# Designing an antibody Fv against a bacterial carrier domain-containing protein

The target is a bacterial carrier domain-containing protein: MTQEEINQRLSQLFKTVFKQPDLEIAPEMTASDVEGWDSITHLDLITAVEGEFNIEINGFDVMGLQNVGDLEKLVARKLEE

The starting Fv has a heavy chain (HC) and a light chain (LC), each numbered sequentially: VH: QVQLVQSGAEVKKTGSSVKVSCKASGYTFTGSLIHWVRQAPGQALEWMGHFVLSSGTTKYNDKFKGRVTLTVDRSMSTAYMELSSLRSEDTAMYYCKTWVRGRYYWGQGTMVTVSS VL: DIVMTQSPDSLAVSLGERATINCKSSQSLQYSEYTGNQLTWYQQKPGQPPKLLIYWADTRYSGVPDRFSGSGSGTDFTLTISSLQAEDVAVYYCQNTRDAPWTFGQGTKVEIK

Co-folded model of the target and the binder:
Amino acid sequence: MTQEEINQRLSQLFKTVFKQPDLEIAPEMTASDVEGWDSITHLDLITAVEGEFNIEINGFDVMGLQNVGDLEKLVARKLEE
Amino acid sequence: QVQLVQSGAEVKKTGSSVKVSCKASGYTFTGSLIHWVRQAPGQALEWMGHFVLSSGTTKYNDKFKGRVTLTVDRSMSTAYMELSSLRSEDTAMYYCKTWVRGRYYWGQGTMVTVSS
Amino acid sequence: DIVMTQSPDSLAVSLGERATINCKSSQSLQYSEYTGNQLTWYQQKPGQPPKLLIYWADTRYSGVPDRFSGSGSGTDFTLTISSLQAEDVAVYYCQNTRDAPWTFGQGTKVEIK
């Protein structure tokens, strides 16, 4: 799966989790760039990502995430395992 | 197809202001960021600032000392960059750009020429 | 502000030969264990906006030919064109994408020898 496809599918999850049907994401975006992205909704997002891509994301994986680009790379890494 | 179309070239006097538009099409204009970048003749590209479309937040390059104002008109799917107190060194090509669904898109550029 | 310095300022390379462009940052661009170094490369031809080539120091943008590759870490980065083609004549820029302001290098002009 390409980085482009991962971004496209993640963009759909972001719309659902944050209840912003028009939201588009970019790799440089952080939680402060997305209205309503806090520690609670972060966990909701991770759960949605696990389901969407059929992957498992543990606590060590999550601790290293700083922006959307990191999440895209994490997804790519998990899909290669 | 995502497209960014910018307003036409401008000739301005020192001390005035310019407002460049960047009209988006082919995606919902409430996502991602719109970045503004300029390139003066013989100089490096300079990042001016960005506008986060979803939250309405902005970040500016402090080099411009508050002379840059970024706004959007969501009904027109258009981003604006206003540069005030123009100087001759503000003569440059001004670009908008965005990242949508895994790809970068750039406007065609707007030449702004500042003269006394 | 992170200062980006490219070398050389200009470069002449024969068709089919390897072109190497260096970029140094005044601070480390290491950002995270996932994306690593936040360093971006662009190609710009006369009268056109810049085009993205490489992001996260080594990740090729969609549609960019395999002859373009990025490497390096910390403060030292390299863009390599393994076999220069005529359409690769352009100015190349690196950009700090770790911390705002997202500053650019001064550019490296690549020409056919």
């Amino acid at each position: 799966m390409t980085q482009e496809e991962i971004n496209q599918r993640l963009s759909q999850l972001f719309k659902t989790v944050f209840k912003q049907p028009d939201l588009e994401i970019a790799p440089e975006m952080t939680a402060s760039d997305v209205e309503g992205w806090d520690s609670i909704t972060h966990l909701d997002l991770i759960t949605a990502v696990e389901g969407e891509f059929n992957i498992e994301i543990n606590g060590f994986d999550v601790m290293g995430l700083q922006n959307v680009g990191d999440l895209e790379k994490l997804v790519a890494r998990k899909l290669e395992e | 197809q995502v497209q960014l179309v910018q307003s036409g070239a401008e000739v301005k006097k020192t001390g005035s202001s310019v407002k460049v538009s960047c009209k988006a099409s082919g995606y919902t204009f409430t996502g991602s960021l719109i970045h503004w970048v300029r390139q003066a003749p013989g100089q490096a590209l300079e990042w001016m600032g960005h506008f986060v479309l979803s939250s309405g937040t902005t970040k500016y390059n402090d080099k411009f000392k508050g002379r840059v104002t970024l706004t959007v008109d969501r009904s027109m799917s258009t981003a604006y960059m206003e540069l005030s107190s123009l100087r001759s060194e503000d003569t440059a090509m001004y670009y908008c750009k965005t990242w949508v669904r895994g790809r970068y898109y750039w406007g065609q550029g707007t030449m702004v020429t500042v003269s006394s | 502000d992170i200062v980006m310095t490219q070398s050389p300022d200009s470069l002449a390379v024969s068709l089919g030969e390897r072109a190497t462009i260096n970029c140094k940052s005044s601070q480390s661009l290491q950002y995270s264990e996932y994306t690593g170094n936040q360093l971006t490369w662009y190609q710009q031809k006369p009268g056109q906006p810049p085009k993205l080539l490489i992001y996260w120091a080594d990740t090729r943008y969609s549609g960019v030919p395999d002859r373009f590759s990025g490497s390096g870490s910390g403060t030292d980065f390299t863009l390599t064109i393994s076999s220069l083609q005529a359409e690769d004549v352009a100015v190349y820029y690196c950009q700090n994408t770790r911390d705002a302001p997202w500053t650019f290098g001064q550019g490296t002009k690549v020409e056919i020898k």

All structures and binding effects described here are computational predictions, not measurements.

## Candidate 1

LC S32 hydrogen-bonds to target D70 and LC Q38 grazes target N67, while LC G36 and W102 have no lasting contact. What do LC S32N, G36P, Q38K and W102F do together?

Computed binding goes up, and all four are kept. LC N32 gives up the hydrogen bond, but LC K38 forms a salt bridge with target D70. LC P36 rests against target D70 and K73, and LC F102 against target E28. Charge pairing and added packing probably outweigh the lost bond.

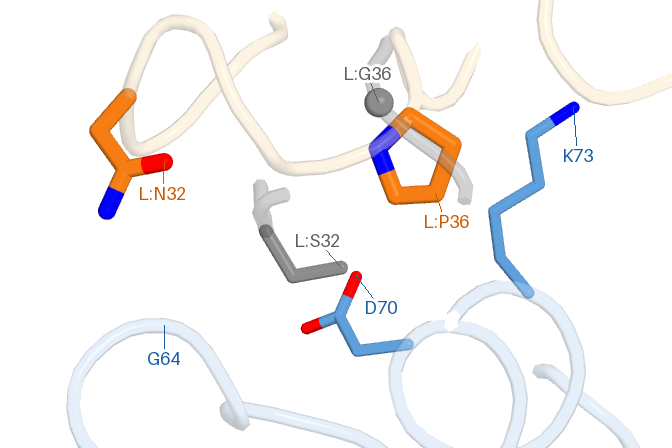
LC S32N and G36P near target G64, D70 and K73, with old side chains in gray (laid onto the new pose), new ones in orange and target residues in blue. Here and below, any dashes link polar atoms that lie close in one sampled model; only those that persist from model to model count as bonds in the text.

## Candidate 2

HC G31 skims target E24, HC S54 lies against target L23, LC Y31 against target Q66, and LC K38 pairs with target D70. How do HC G31S and S54N fare with LC Y31E and K38S?

Predicted affinity falls sharply, and the complex cannot be modelled reliably. Removing a positive charge and adding a negative one may suit the surface around target D70 poorly.

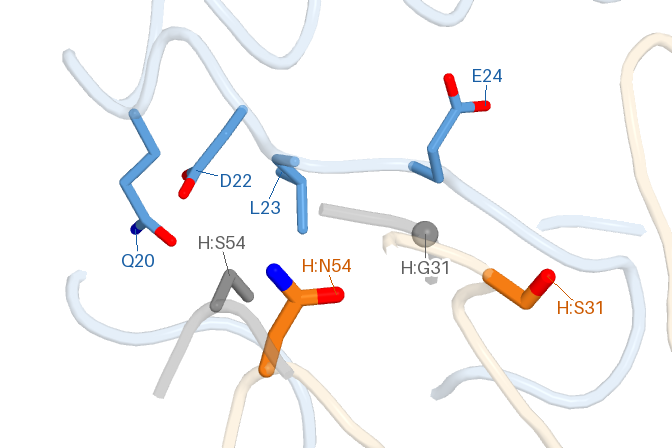
HC S54N and G31S beside target Q20, D22, L23 and E24.

## Candidate 3

LC T59 only brushes target K73, and LC P101 has no stable partner on the target. What follows from LC T59W and P101S?

The pair is predicted to impair binding severely, leaving no trustworthy pose. Losing a rigid proline might loosen CDR-L3, but this candidate cannot separate the two substitutions.

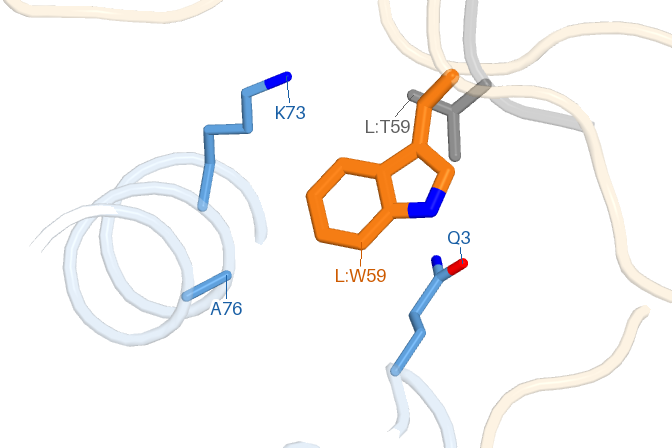
LC T59W with target Q3, K73 and A76.

## Candidate 4

HC V52 touches target D33, LC Y31 touches target Q66, and LC T35 sits against target G64 and D70; LC S62 has no steady contact. What happens with HC V52I and LC Y31R, T35M and S62T?

Computed binding goes down. The new side chains keep the old partners and LC M35 also reaches target L65, but LC Y34 leaves target F60. Longer side chains may disturb how CDR-L1 sits.

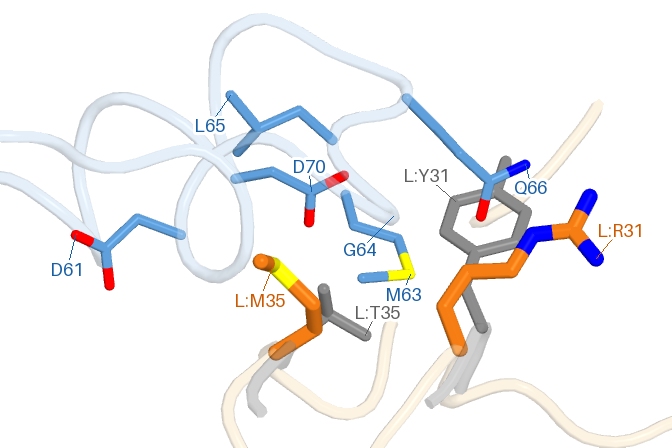
LC T35M and Y31R near target G64, L65, Q66 and D70.

## Candidate 5

HC K59 hydrogen-bonds to target S32 and pairs with target D33, and LC Y31 meets target Q66. HC G31 and the framework residue LC Y55 graze target E24 and Q3, respectively. Where do HC G31D and K59S lead with LC Y31R and Y55F?

The predicted effect is strongly negative, and the pose is too uncertain to read. An aspartate near target E24 and the removal of a salt-bridging lysine are both plausible costs.

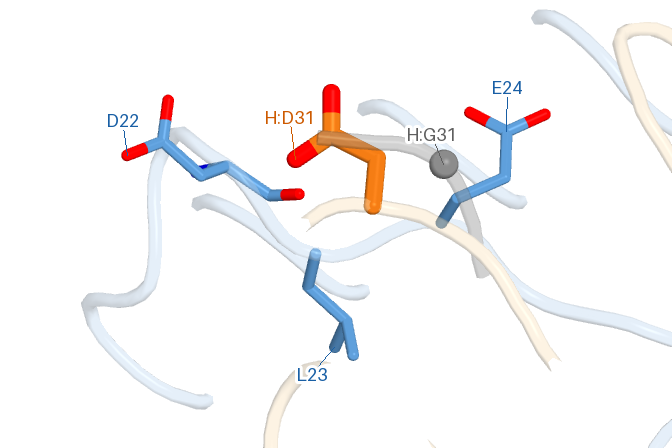
HC G31D next to target D22, L23 and E24.

## Candidate 6

HC S32 lies against target E24 and I25, while LC W56 spans target Q3, G69, E72 and K73. How does the design respond to HC S32D and LC W56Y?

Predicted affinity falls steeply, and no dependable pose emerges. The aspartate may repel target E24, and tyrosine may cover too little of the surface that tryptophan fills.

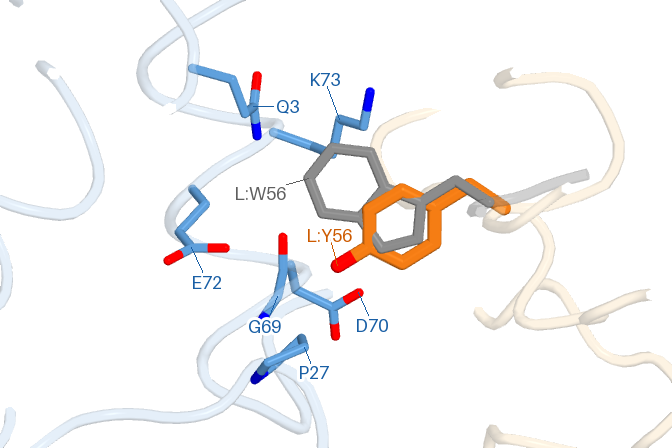
LC W56Y among target Q3, P27, G69, D70, E72 and K73.

## Candidate 7

HC G31 skims target E24, HC S54 touches target L23, HC G102 brushes target E4 and N7, and LC K38 pairs with target D70. What comes of HC G31S, S54N and G102R with LC K38S?

Computed binding goes down a long way, even though HC S31 gains a backbone hydrogen bond with target E24 and HC R102 a salt bridge with target E72. LC R98 takes over target D70 as LC S38 loses contact, and HC W99 lets go of target N7. The new bonds apparently cannot repay those they displace.

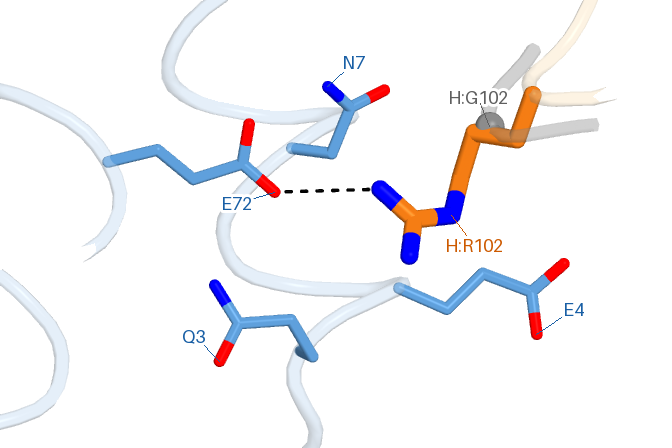
HC G102R with target Q3, E4, N7 and E72.

## Candidate 8

HC G31 lightly touches target E24, and HC Y104 hydrogen-bonds to target E28. What is the effect of HC G31D and Y104F?

They are predicted to impair binding greatly, with no reliable model of the complex. Phenylalanine lacks the bonding hydroxyl, but every candidate replacing HC G31 has also done badly, which suggests that this loop position may need glycine's small size or flexibility.

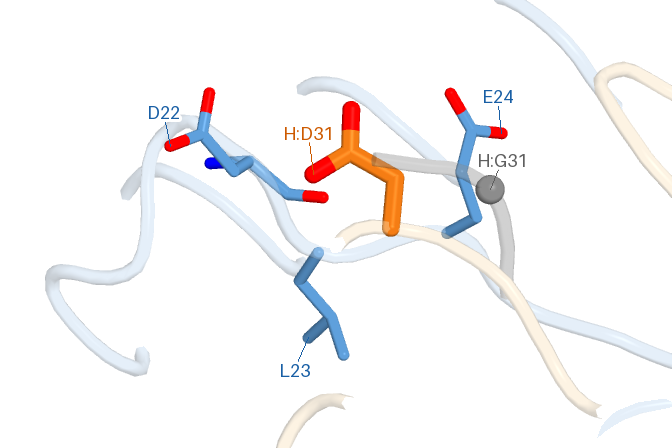
HC G31D alongside target D22, L23 and E24.

## Candidate 9

HC R101 makes glancing contact with target E4, N7 and Q8, as LC T97 does with target N67. Which way do HC R101T and LC T97D move the prediction?

Predicted affinity falls. HC T101 loses contact, while LC D97 still grazes target N67. Nearby, HC W99 loses its hydrogen bond to target N7, and HC R103 its salt bridge with target E4. Residues that hardly touch the target may still position their neighbours.

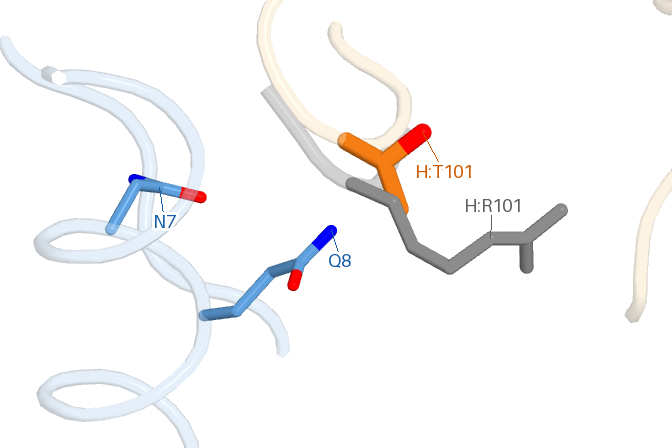
HC R101T near target N7 and Q8.

## Candidate 10

HC S32 contacts target E24 and I25, HC L33 contacts target M29, LC Y31 rests on target Q66, and LC Y55 skims target Q3. What if HC S32T and L33Q are combined with LC Y31M and Y55S?

The predicted effect is heavily negative. HC Q33 and LC M31 keep their partners, but HC T32 loses target I25 and LC S55 has no lasting contact. The replacements may match the surface less closely, even where they touch the same residues.

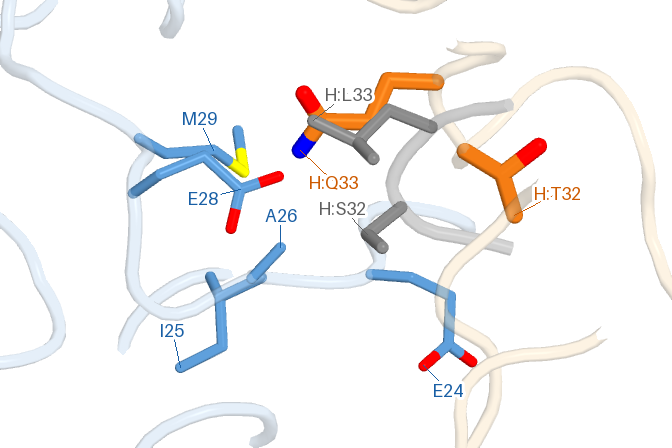
HC L33Q and S32T against target E24, I25, A26, E28 and M29.

## Candidate 11

HC S54 touches target L23, while LC Y34 leans on target F60 and hydrogen-bonds through its backbone to target R77. How do HC S54R and LC Y34F perform?

Computed binding goes down. HC R54 reaches target Q20 and forms a salt bridge with target D22, and LC F34 lies against target R77. However, HC K59 loses its bonds to target S32 and D33, so the new charge pair may come at the expense of the surrounding fit.

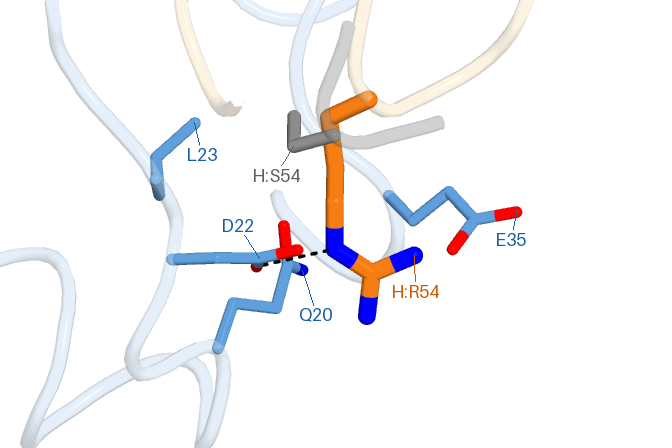
HC S54R with target Q20, D22, L23 and E35.

## Candidate 12

HC Y104 hydrogen-bonds to target E28, and LC T59 grazes target K73. What do HC Y104E and LC T59W bring?

Predicted affinity rises, making this the best design so far. The pose shifts, HC E104 has no steady contact, and LC W59 lies across target Q3, E72 and K73. Its broad ring probably gains by covering the hydrocarbon parts of these long side chains. Candidate 3 also carries LC T59W, so the accompanying substitution evidently matters.

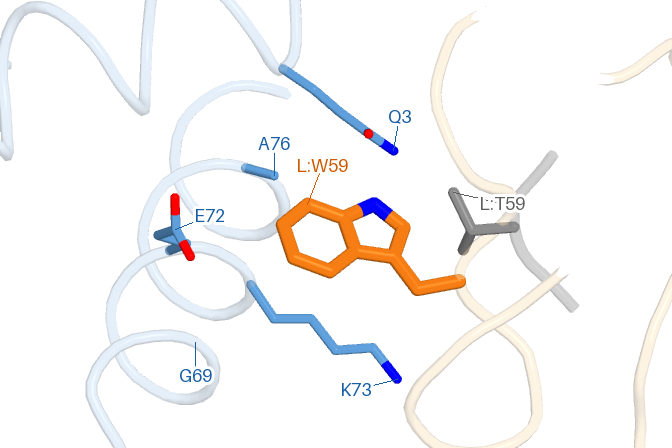
LC T59W among target Q3, G69, E72, K73 and A76.

## Candidate 13

HC I34 and T57 and LC N37 and A57 all lie in CDRs without steadily touching the target. What results from HC I34V and T57N with LC N37D and A57T?

The set is predicted to improve binding and is carried forward. Of the four, only HC N57 reaches the target, brushing its S32. The contacts do not explain the gain.

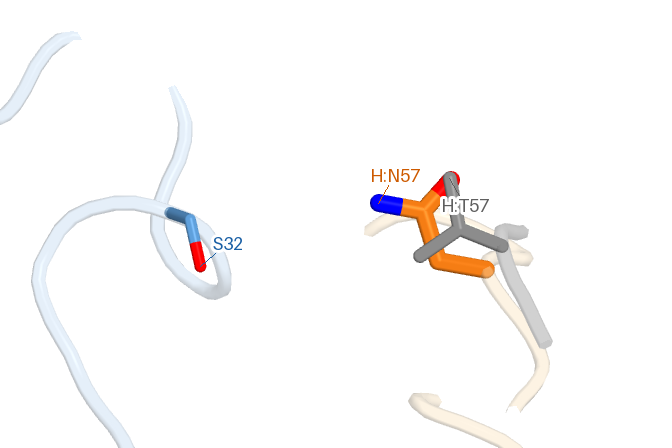
HC T57N beside target S32.

## Candidate 14

HC R101 skims target N7 and E24, LC T35 rests on target G64, LC Y55 on target P27, and LC Y61 grazes target Q3. How does HC R101N fare with LC T35R, Y55W and Y61H?

Computed binding goes down sharply. LC R35 hydrogen-bonds to the backbone of target G64, and LC W55 to target Q3, yet LC N32 and Y34 both lose target M63. As in candidate 4, a long side chain at LC position 35 may unsettle its loop.

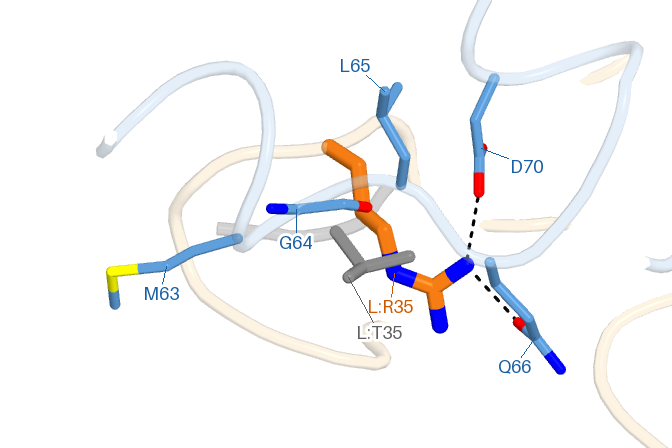
LC T35R near target M63, G64, L65, Q66 and D70.

## Candidate 15

HC N57 brushes target S32, LC P36 sits against target D70 and K73, LC K38 pairs with target D70, and LC W59 covers target Q3, E72, K73 and A76. What happens with HC N57T and LC P36G, K38Q and W59T?

Predicted affinity falls a long way with this return to starting residues. HC T57, LC G36 and LC T59 make only faint contact, and LC Q38 replaces the salt bridge with hydrogen bonds to target N67 and D70. The packing and charge pairing around this target helix seem to matter as a group.

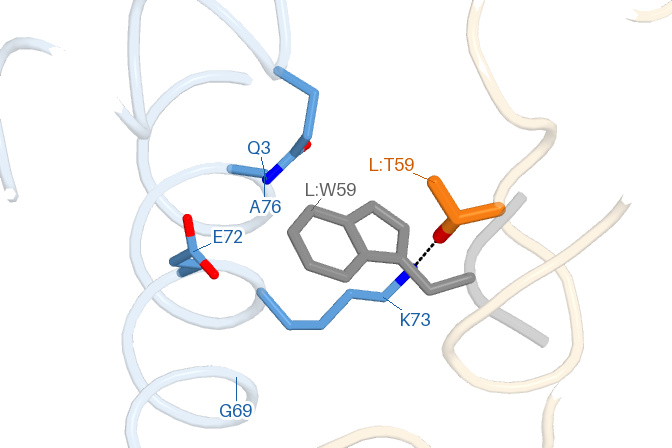
LC W59T with target Q3, G69, E72, K73 and A76.

## Candidate 16

Neither HC L53 in CDR-H2 nor LC T97 in CDR-L3 holds a steady target contact. What do HC L53I and LC T97S do?

The predicted effect is positive, and both join the best design so far. Neither new residue engages the target, but HC T28 now meets target D22, HC L33 meets target A26, and HC G31 bonds backbone to backbone with target E24. The benefit may be indirect, through a better-seated CDR-H1.

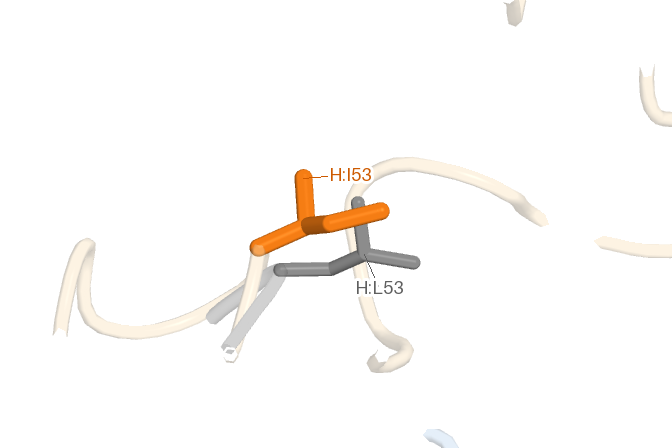
HC L53I, with no target residue close enough to draw.

## Candidate 17

HC Y27 grazes target E24, HC L33 spans target A26, E28 and M29, HC R101 skims target N7 and E24, and LC Y55 rests on target P27. Where do HC Y27F, L33I and R101K lead with LC Y55I?

They are predicted to impair binding severely. HC K101 gains a backbone hydrogen bond to target E24, but HC I33 misses target A26, and HC F27 and LC I55 lose contact. Side-chain shape probably matters here even when hydrophobic character is preserved.

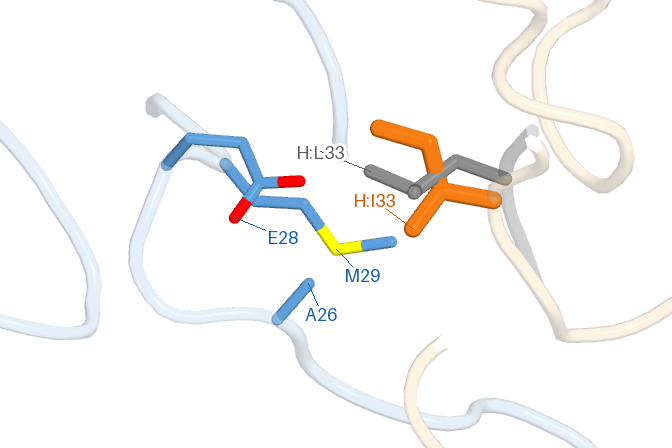
HC L33I against target A26, E28 and M29.

## Candidate 18

The backbone of HC G102 bonds to target N7, and HC R103 forms a salt bridge with target E4. LC Y31 contacts target Q66, and LC Y34 target F60 and M63. What comes of HC G102V and R103Y with LC Y31S and Y34R?

Computed binding goes down steeply. HC V102 trades the backbone bond for packing, and HC Y103 trades the salt bridge for a hydrogen bond. LC S31 scarcely reaches target Q66, while LC R34 leaves target M63 and pairs with target D61. That new pair probably cannot offset the combined losses.

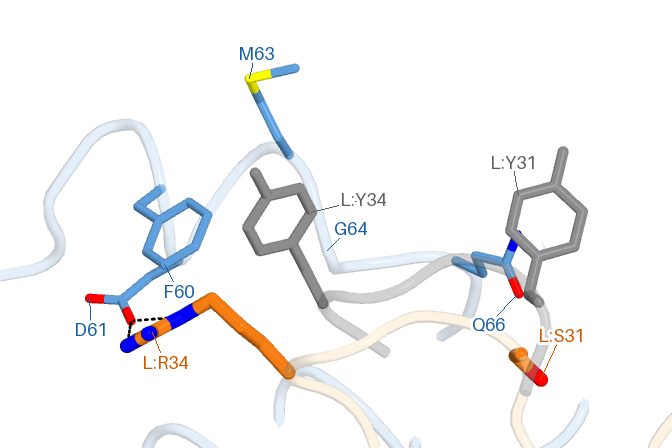
LC Y34R and Y31S near target F60, D61, M63, G64 and Q66.

## The resulting design

Candidate 16 is the best overall, with predicted affinity far above that of the start. It carries HC I34V, L53I, T57N and Y104E, and LC S32N, G36P, N37D, Q38K, A57T, T59W, T97S and W102F.

Its sequence is: VH: QVQLVQSGAEVKKTGSSVKVSCKASGYTFTGSLVHWVRQAPGQALEWMGHFVISSGNTKYNDKFKGRVTLTVDRSMSTAYMELSSLRSEDTAMYYCKTWVRGREYWGQGTMVTVSS VL: DIVMTQSPDSLAVSLGERATINCKSSQSLQYNEYTPDKLTWYQQKPGQPPKLLIYWTDWRYSGVPDRFSGSGSGTDFTLTISSLQAEDVAVYYCQNSRDAPFTFGQGTKVEIK

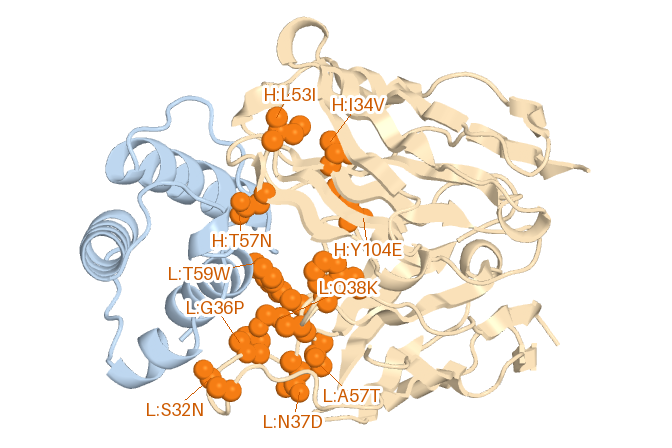
The whole final complex, with the target in pale blue, the binder in pale orange and side chains that differ from the start as orange spheres.

## What this target wants from a binder

Every candidate changes several residues, so preferences at single positions are inferences. Around the target helix holding D70, E72 and K73, the predictions favor a positive charge and broad packing: lysine at LC 38, proline at LC 36 and tryptophans at LC 56 and 59. They also favor keeping tyrosines at LC 31 for target Q66, LC 34 for target F60 and M63, and LC 55 for target P27, with a compact threonine at LC 35.

Along the acidic target loop from D22 to M29, the favored residues are glycine at HC 31, serine at HC 32 and leucine at HC 33, while HC H35 hydrogen-bonds to target E28. In CDR-H3, glycine at HC 102 offers its backbone to target N7, and arginine at HC 103 pairs with target E4.

The predictions disfavor aspartate near target E24, long side chains at LC 35, replacing HC R101, and new salt bridges that cost established contacts. They also favor exploring modest substitutions just outside the contact surface, where computed binding can go up with little direct contact.